# Questions at a strand edge: a nanobody on UPF0102 protein XD89_0222

What can a binder do with a phenylalanine displayed on a strand, with a leucine and a histidine beside it? That aromatic ring is the most distinctive feature of this site on UPF0102 protein XD89_0222, from Chloroflexota. The binder is a nanobody, numbered sequentially along the chain shown.

Target sequence: MAHGYRKTLGDWGEQAASTYLEKLGYEIIARNFHTRHGELDLIAMKDKCLCFIEVKTRSNHAYGLGEEAITAKKLQAMLASIAVYLESLGNEAPIEWQIDAVIVEGYKGDPAPMILHFENIGEDAL

Starting nanobody: QVQLVETGGGLVQPGGSLRLSCTASGFDFSGAIMTWYRQAPGKQRELVAVIIVLFNKTNYTDSVRGRFTISRDNTKNMVYLQMNSLKPEDTAVYYCNVLDNDSWGQGTQVTVSS

The phenylalanine is the target's F118. In the starting model, the nanobody's V50, I52 and N59, all in CDR2, rest against it. F55 reaches the nearby I70, L75 and I121, while CDR3 lies by R58 and E67.

Structures and outcomes alike are computed, not measured: every effect reported here rests on how a structure prediction model rates the interface. Whether any of these designs really binds is unknown. A change joins the working design only when it is predicted to improve it.

## L54G

Binder residue L54, in CDR2, rests against the target's T71. Does L54G compromise predicted binding relative to the working design?

Prediction: Yes, it compromises it, by a plain margin. The model no longer settles on a trustworthy placement, so no new contacts can be read. Glycine has no side chain to offer T71, which probably contributes.

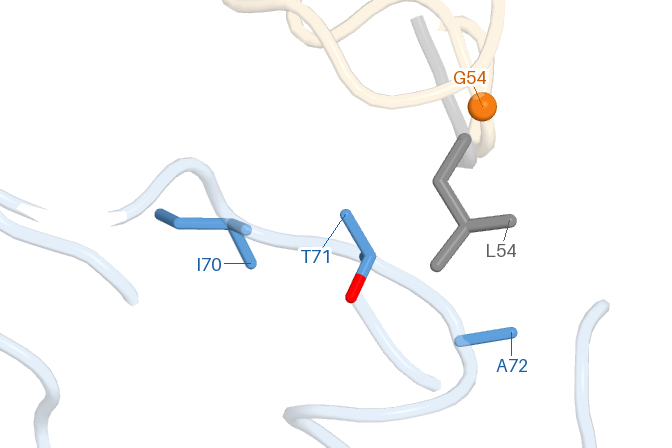
Close-up of L54G, with the target's I70, T71 and A72. Here and below, any dashes link polar atoms that lie close in one sampled model; only those that persist from model to model count as bonds in the text.

## L54I/L99V

L54 touches T71, and L99, in CDR3, lies against the target's R58 and I103. If the working design acquires L54I/L99V, which way does predicted binding move?

Prediction: Downward, and by a lot. The pose is too uncertain to show what replaces the old contacts. Valine is smaller than leucine and may fill the space by R58 and I103 less well, but the pair can't be separated.

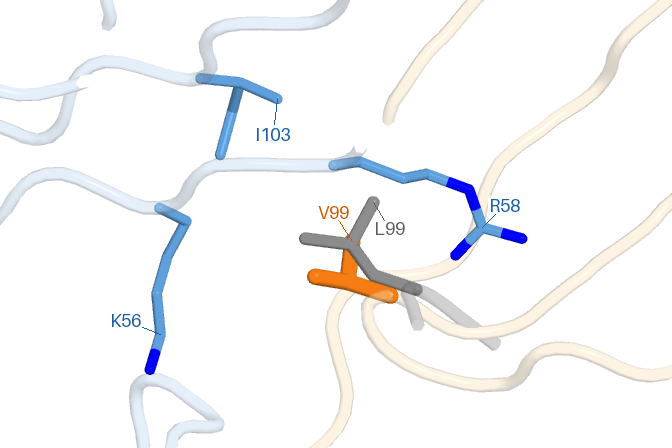
Close-up of L99V, with the target's K56, R58 and I103.

## G31K/F55Y

G31, in CDR1, shares a backbone-to-backbone hydrogen bond with the target's I70. F55, in CDR2, nestles among I70, L75, I121, G122 and A125. Would G31K/F55Y be a gain or a loss for binding to the target?

Prediction: A loss, and a large one. No dependable arrangement emerges. Lysine brings charge and tyrosine a hydroxyl to a largely nonpolar area, a plausible cost, though the blame can't be divided.

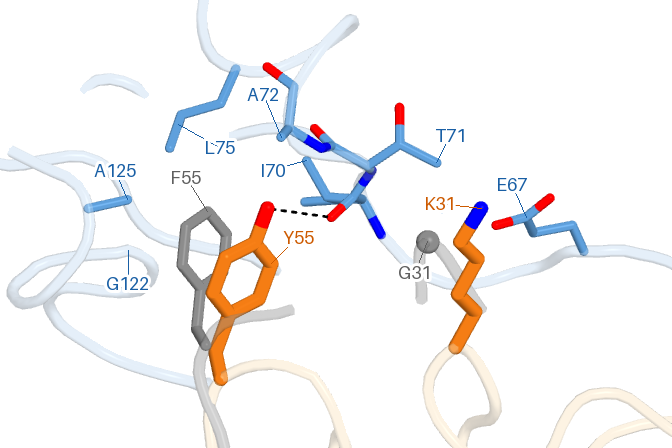
Close-up of F55Y and G31K, with the target's E67, I70, T71, A72, L75, G122 and A125.

## I33V

I33, in CDR1, sits against the target's I70 and I103. Does I33V compromise predicted binding relative to the working design?

Prediction: Yes, plainly. The model gives no reliable view of V33's surroundings. Valine is nonpolar too but smaller, so the likely cost is lost contact with the two isoleucines.

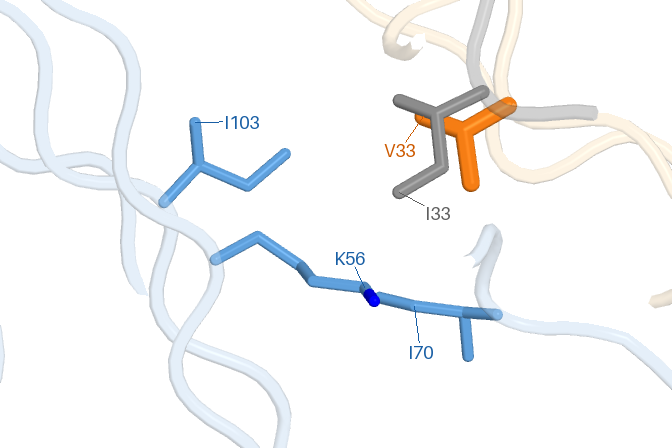
Close-up of I33V, with the target's K56, I70 and I103.

## N59V

N59, in CDR2, touches the target's L116 and F118, and its side chain hydrogen-bonds to the backbone of H117. Were the working design to carry N59V, which direction would predicted binding take?

Prediction: Downward, by a wide margin. The modelled position can't be trusted in detail. Valine's side chain cannot form hydrogen bonds, so losing the link to H117 is a likely reason.

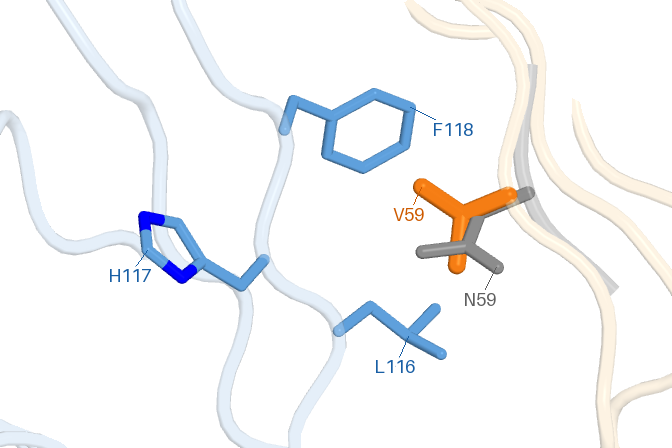
Close-up of N59V, with the target's L116, H117 and F118.

## D100T

D100, in CDR3, lies against the target's G66 and E67, and its side chain hydrogen-bonds to E67's backbone. Is D100T a gain or a loss for binding to the target?

Prediction: Neither one; the two designs rate about the same, and D100 stays. T100 gives up those contacts and meets E68 instead. Perhaps losing a negative charge beside acidic residues offsets the lost hydrogen bond.

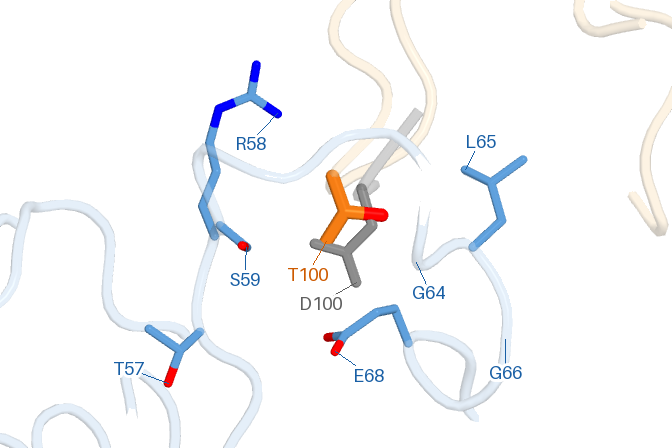
Close-up of D100T, with the target's T57, R58, S59, G64, L65, G66 and E68.

## I52T

I52, in CDR2, touches the target's I70 and F118. Does I52T compromise predicted binding relative to the working design?

Prediction: Yes, severely. The new complex isn't modelled with enough confidence to list contacts. Threonine is smaller and more polar than isoleucine, probably a poor exchange beside I70 and F118.

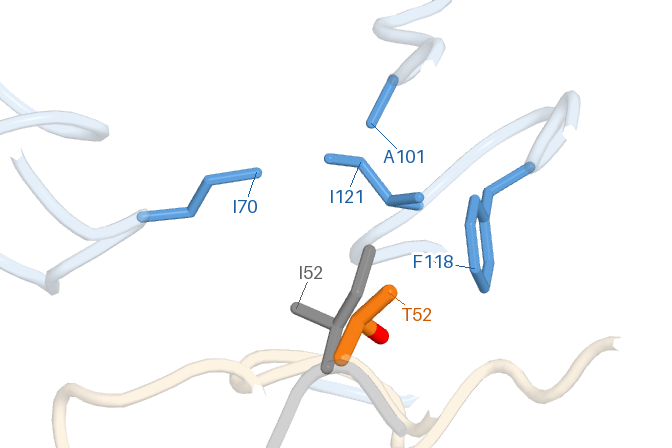
Close-up of I52T, laid onto the earlier design's pose, with the target's I70, A101, F118 and I121.

## G31R/A32G

G31 holds its backbone hydrogen bond with I70; its CDR1 neighbor A32 only grazes the target's A69. If the working design takes on G31R/A32G, where does predicted binding go?

Prediction: Downward, a long way. Again the model commits to no clear pose. A long, charged arginine in place of glycine may crowd the approach to I70, but A32G changes at the same time, so neither can be singled out.

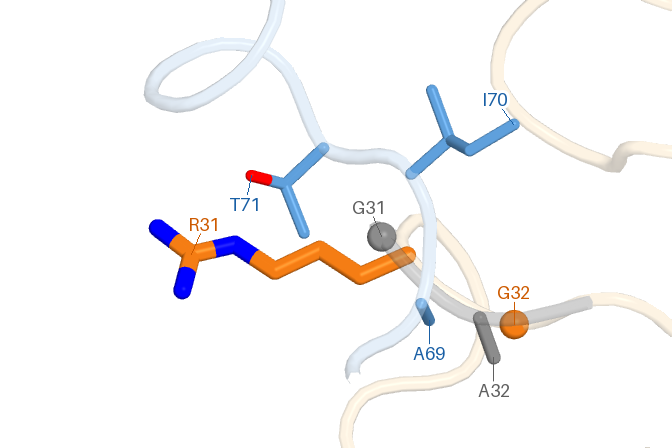
Close-up of G31R and A32G, with the target's A69, I70 and T71.

## D100G

D100 still touches G66 and E67 and hydrogen-bonds through its side chain to E67's backbone. Would D100G be a gain or a loss for binding to the target?

Prediction: A gain, a plain one, so G100 enters the working design. G100 itself makes only glancing contact with the target, while neighboring L99 now reaches E68. Removing charge didn't help in D100T, so the likelier benefit is glycine's small size, which may let CDR3 settle differently.

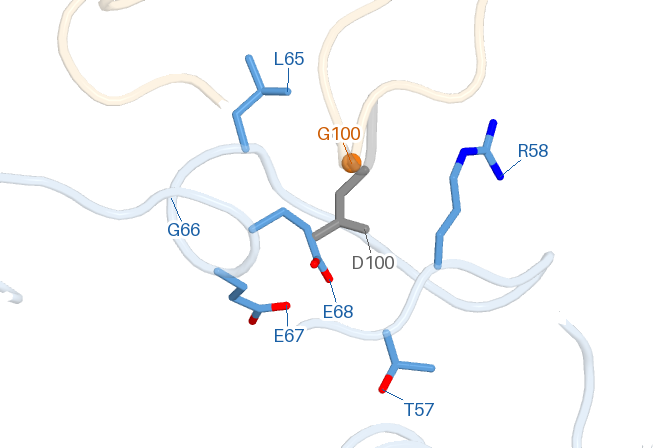
Close-up of D100G, with the target's T57, R58, L65, G66, E67 and E68.

## G100I

G100, newly in place in CDR3, skims the target between A62 and E68. Does G100I compromise predicted binding relative to the working design?

Prediction: Yes, it does, plainly. I100 presses on G66 and E67, and D102 gains contact with Y63, but L99 loses E68. More contact at position 100 doesn't pay here, perhaps because the bulky side chain displaces its neighbor.

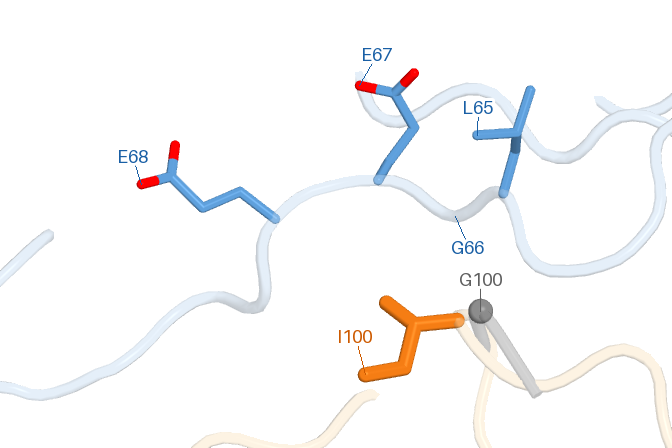
Close-up of G100I, with the target's L65, G66, E67 and E68.

## L99F

L99, in CDR3, now touches the target's R58 and E68. In a working design with L99F, which direction would predicted binding move?

Prediction: Upward, by a plain margin, and F99 is carried forward. It reaches K56, T57, R58, E68 and I103, and shares a backbone-to-backbone hydrogen bond with E68. Nearby, I33 gains K56, while N97 and W104 gain contacts with R58. The larger, aromatic side chain probably covers more of this patch.

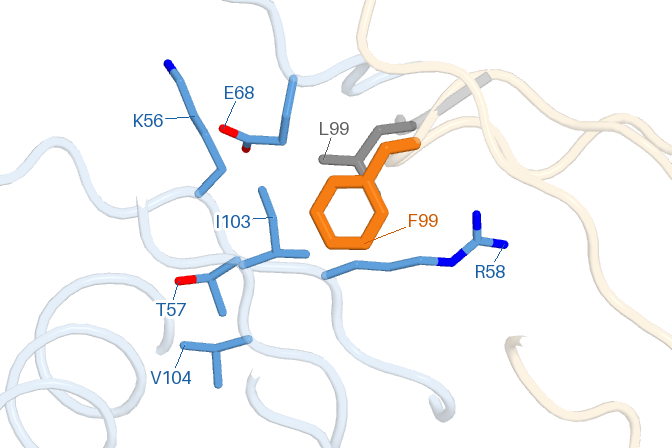
Close-up of L99F, with the target's K56, T57, R58, E68, I103 and V104.

## D102E

D102, in CDR3, touches the target's Y63, and its side chain hydrogen-bonds to the backbone of G64. Is D102E a gain or a loss for binding to the target?

Prediction: A loss, and a large one. E102 keeps the hydrogen bond to G64 but leaves Y63, and N97 and W104 lose their contacts with R58. The charge is unchanged, so glutamate's extra length is the likelier problem.

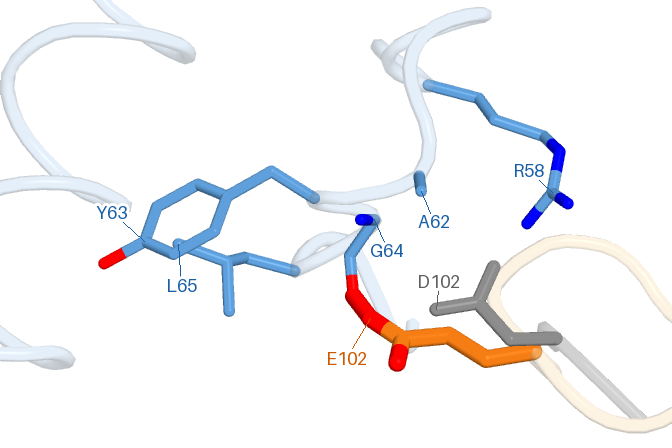
Close-up of D102E, with the target's R58, A62, Y63, G64 and L65.

## N59T/F99A

N59 touches L116 and F118 and hydrogen-bonds to H117's backbone; F99 covers K56, T57, R58, E68 and I103. Does N59T/F99A compromise predicted binding relative to the working design?

Prediction: Yes, heavily. No firm pose is available to compare. Alanine lacks the ring that covers the R58 patch, a likely cost, but the share due to N59T remains unknown.

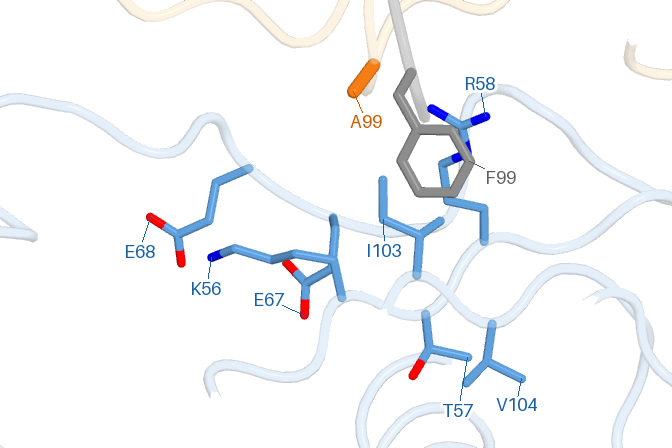
Close-up of F99A, with the target's K56, T57, R58, E67, E68, I103 and V104.

## F55Y/D102R

F55 now touches the target's L75 and I121, while D102 contacts Y63 and hydrogen-bonds to G64's backbone. Suppose the working design acquires F55Y/D102R: which way does predicted binding go?

Prediction: Downward, and far. The model offers no placement worth interpreting. Arginine reverses the charge at position 102, next to the target's own R58, which may repel it; F55Y could also contribute.

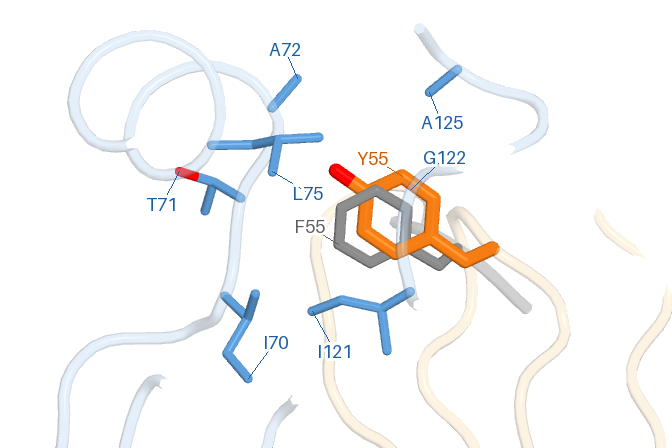
Close-up of F55Y, with the target's I70, T71, A72, L75, I121, G122 and A125.

## G31P/F99T

G31 has its backbone hydrogen bond with I70, and F99 its broad contact from K56 to I103. Would G31P/F99T be a gain or a loss for binding to the target?

Prediction: A loss, of plain size. P31 keeps the hydrogen bond and adds contact with A69 and T71. T99 hydrogen-bonds to R58 and touches G66 and E68, but gives up K56, T57 and I103. The smaller side chain at 99 is a plausible cause, though the pair was changed together.

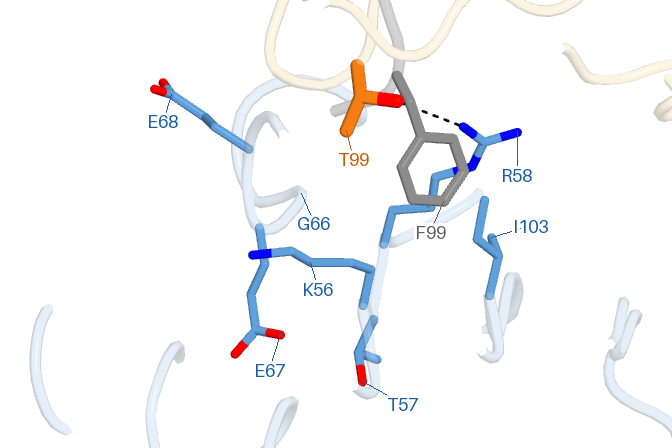
Close-up of F99T, with the target's K56, T57, R58, G66, E67, E68 and I103.

## I52L/T58S

I52 touches I70 and F118; T58, also in CDR2, only brushes F118. Does I52L/T58S compromise predicted binding relative to the working design?

Prediction: No, it's a plain improvement, and both changes are kept. L52 stays on F118 and trades I70 for I121, while S58 brushes F118 as before. I33 gains A69, though N97 and W104 lose R58. Leucine keeps position 52 nonpolar, which suits its neighbors, but the gain can't be assigned to either change alone.

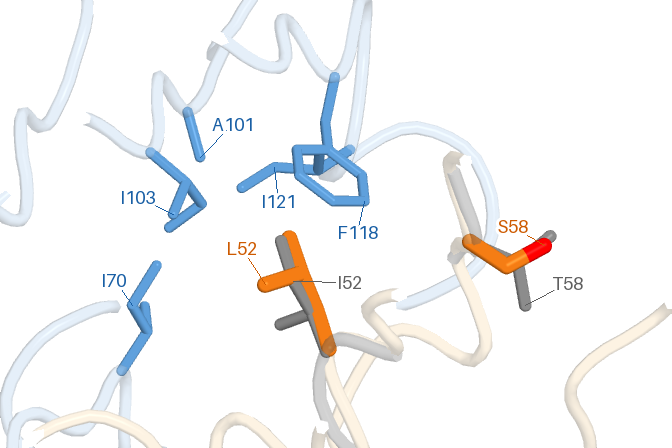
Close-up of I52L and T58S, with the target's I70, A101, I103, F118 and I121.

## I33V/V98Y

I33 now touches K56, E68, A69, I70 and I103, and V98, in CDR3, rests against E67. If the working design gains I33V/V98Y, which direction does predicted binding take?

Prediction: Downward, plainly. V33 keeps only I70, and Y98 merely skims R58. F99 loses T57 and its backbone hydrogen bond with E68, and D102 loses a salt bridge with R58. Valine's smaller size probably matters, as it may have in I33V alone, but V98Y's share is unclear.

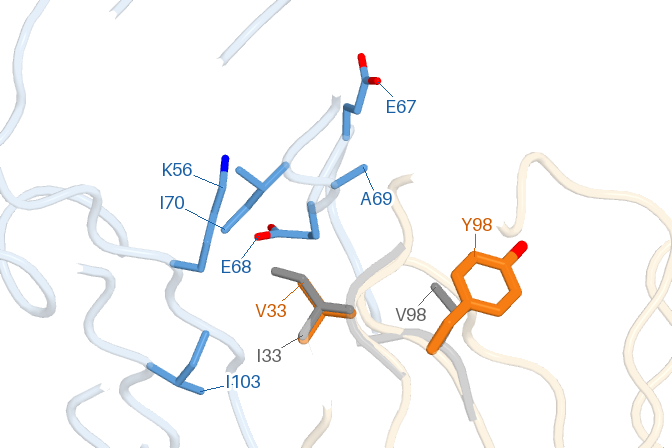
Close-up of I33V and V98Y, with the target's K56, E67, E68, A69, I70 and I103.

## N101F

N101, in CDR3, hydrogen-bonds to the target's R58 through its own backbone. Is N101F a gain or a loss for binding to the target?

Prediction: Neither one; it rates about the same, and N101 stays. F101 loses that hydrogen bond and lies against L65 instead, while D102 loses contact with G64. New nonpolar contact may roughly balance what is lost.

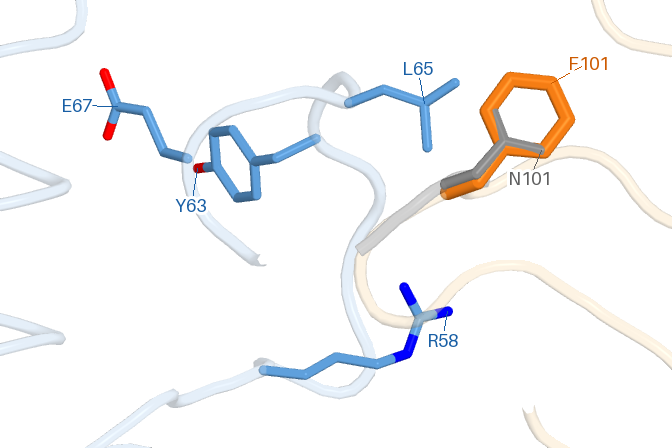
Close-up of N101F, with the target's R58, Y63, L65 and E67.

## The design that remains

The best design overall carries D100G, L99F, I52L and T58S, and is predicted to be far better than the starting nanobody.

Final sequence: QVQLVETGGGLVQPGGSLRLSCTASGFDFSGAIMTWYRQAPGKQRELVAVILVLFNKSNYTDSVRGRFTISRDNTKNMVYLQMNSLKPEDTAVYYCNVFGNDSWGQGTQVTVSS

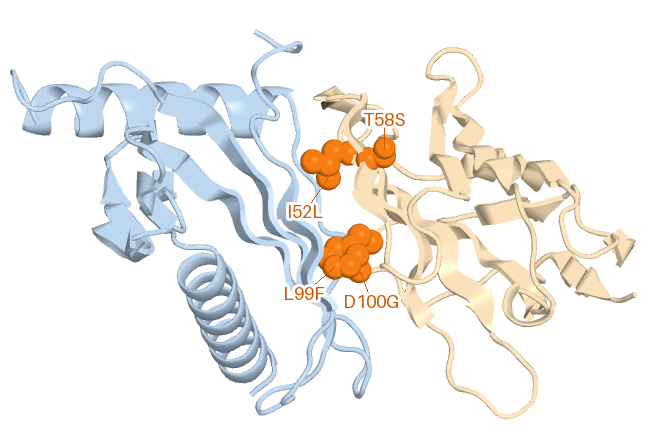
The whole final complex, target pale blue and binder pale orange, with the side chains that differ from the start as orange spheres.

## What does this target want from a binder?

Around F118, I70 and I121, the predictions favor nonpolar side chains from CDR2. Position 52 suits isoleucine or leucine, not threonine; leucine's advantage arrived together with T58S. Leucine at 54 is favored over glycine. Phenylalanine fits at 55, and tyrosine there appeared only in pairs that fared far worse, so its own effect is open. Position 59 wants asparagine, which both touches F118 and hydrogen-bonds to H117's backbone.

In CDR1, isoleucine at 33 is favored over the smaller valine. Glycine at 31 is the safe choice: lysine, arginine and proline all came in losing pairs, none tested alone.

In CDR3, position 99 favors a large aromatic side chain over K56, R58 and I103. Position 100 favors glycine: threonine merely equals the original aspartate, and bulky isoleucine loses to glycine. Aspartate suits 102, by R58 and G64, where even glutamate costs a great deal. Position 101 looks tolerant, since asparagine and phenylalanine rate alike.

What to avoid, then, is polarity at 52, bulk at 100, extra length at 102 and, more tentatively, charge at 31. All of this is what the predictions favor, and only an experiment can show whether the target agrees.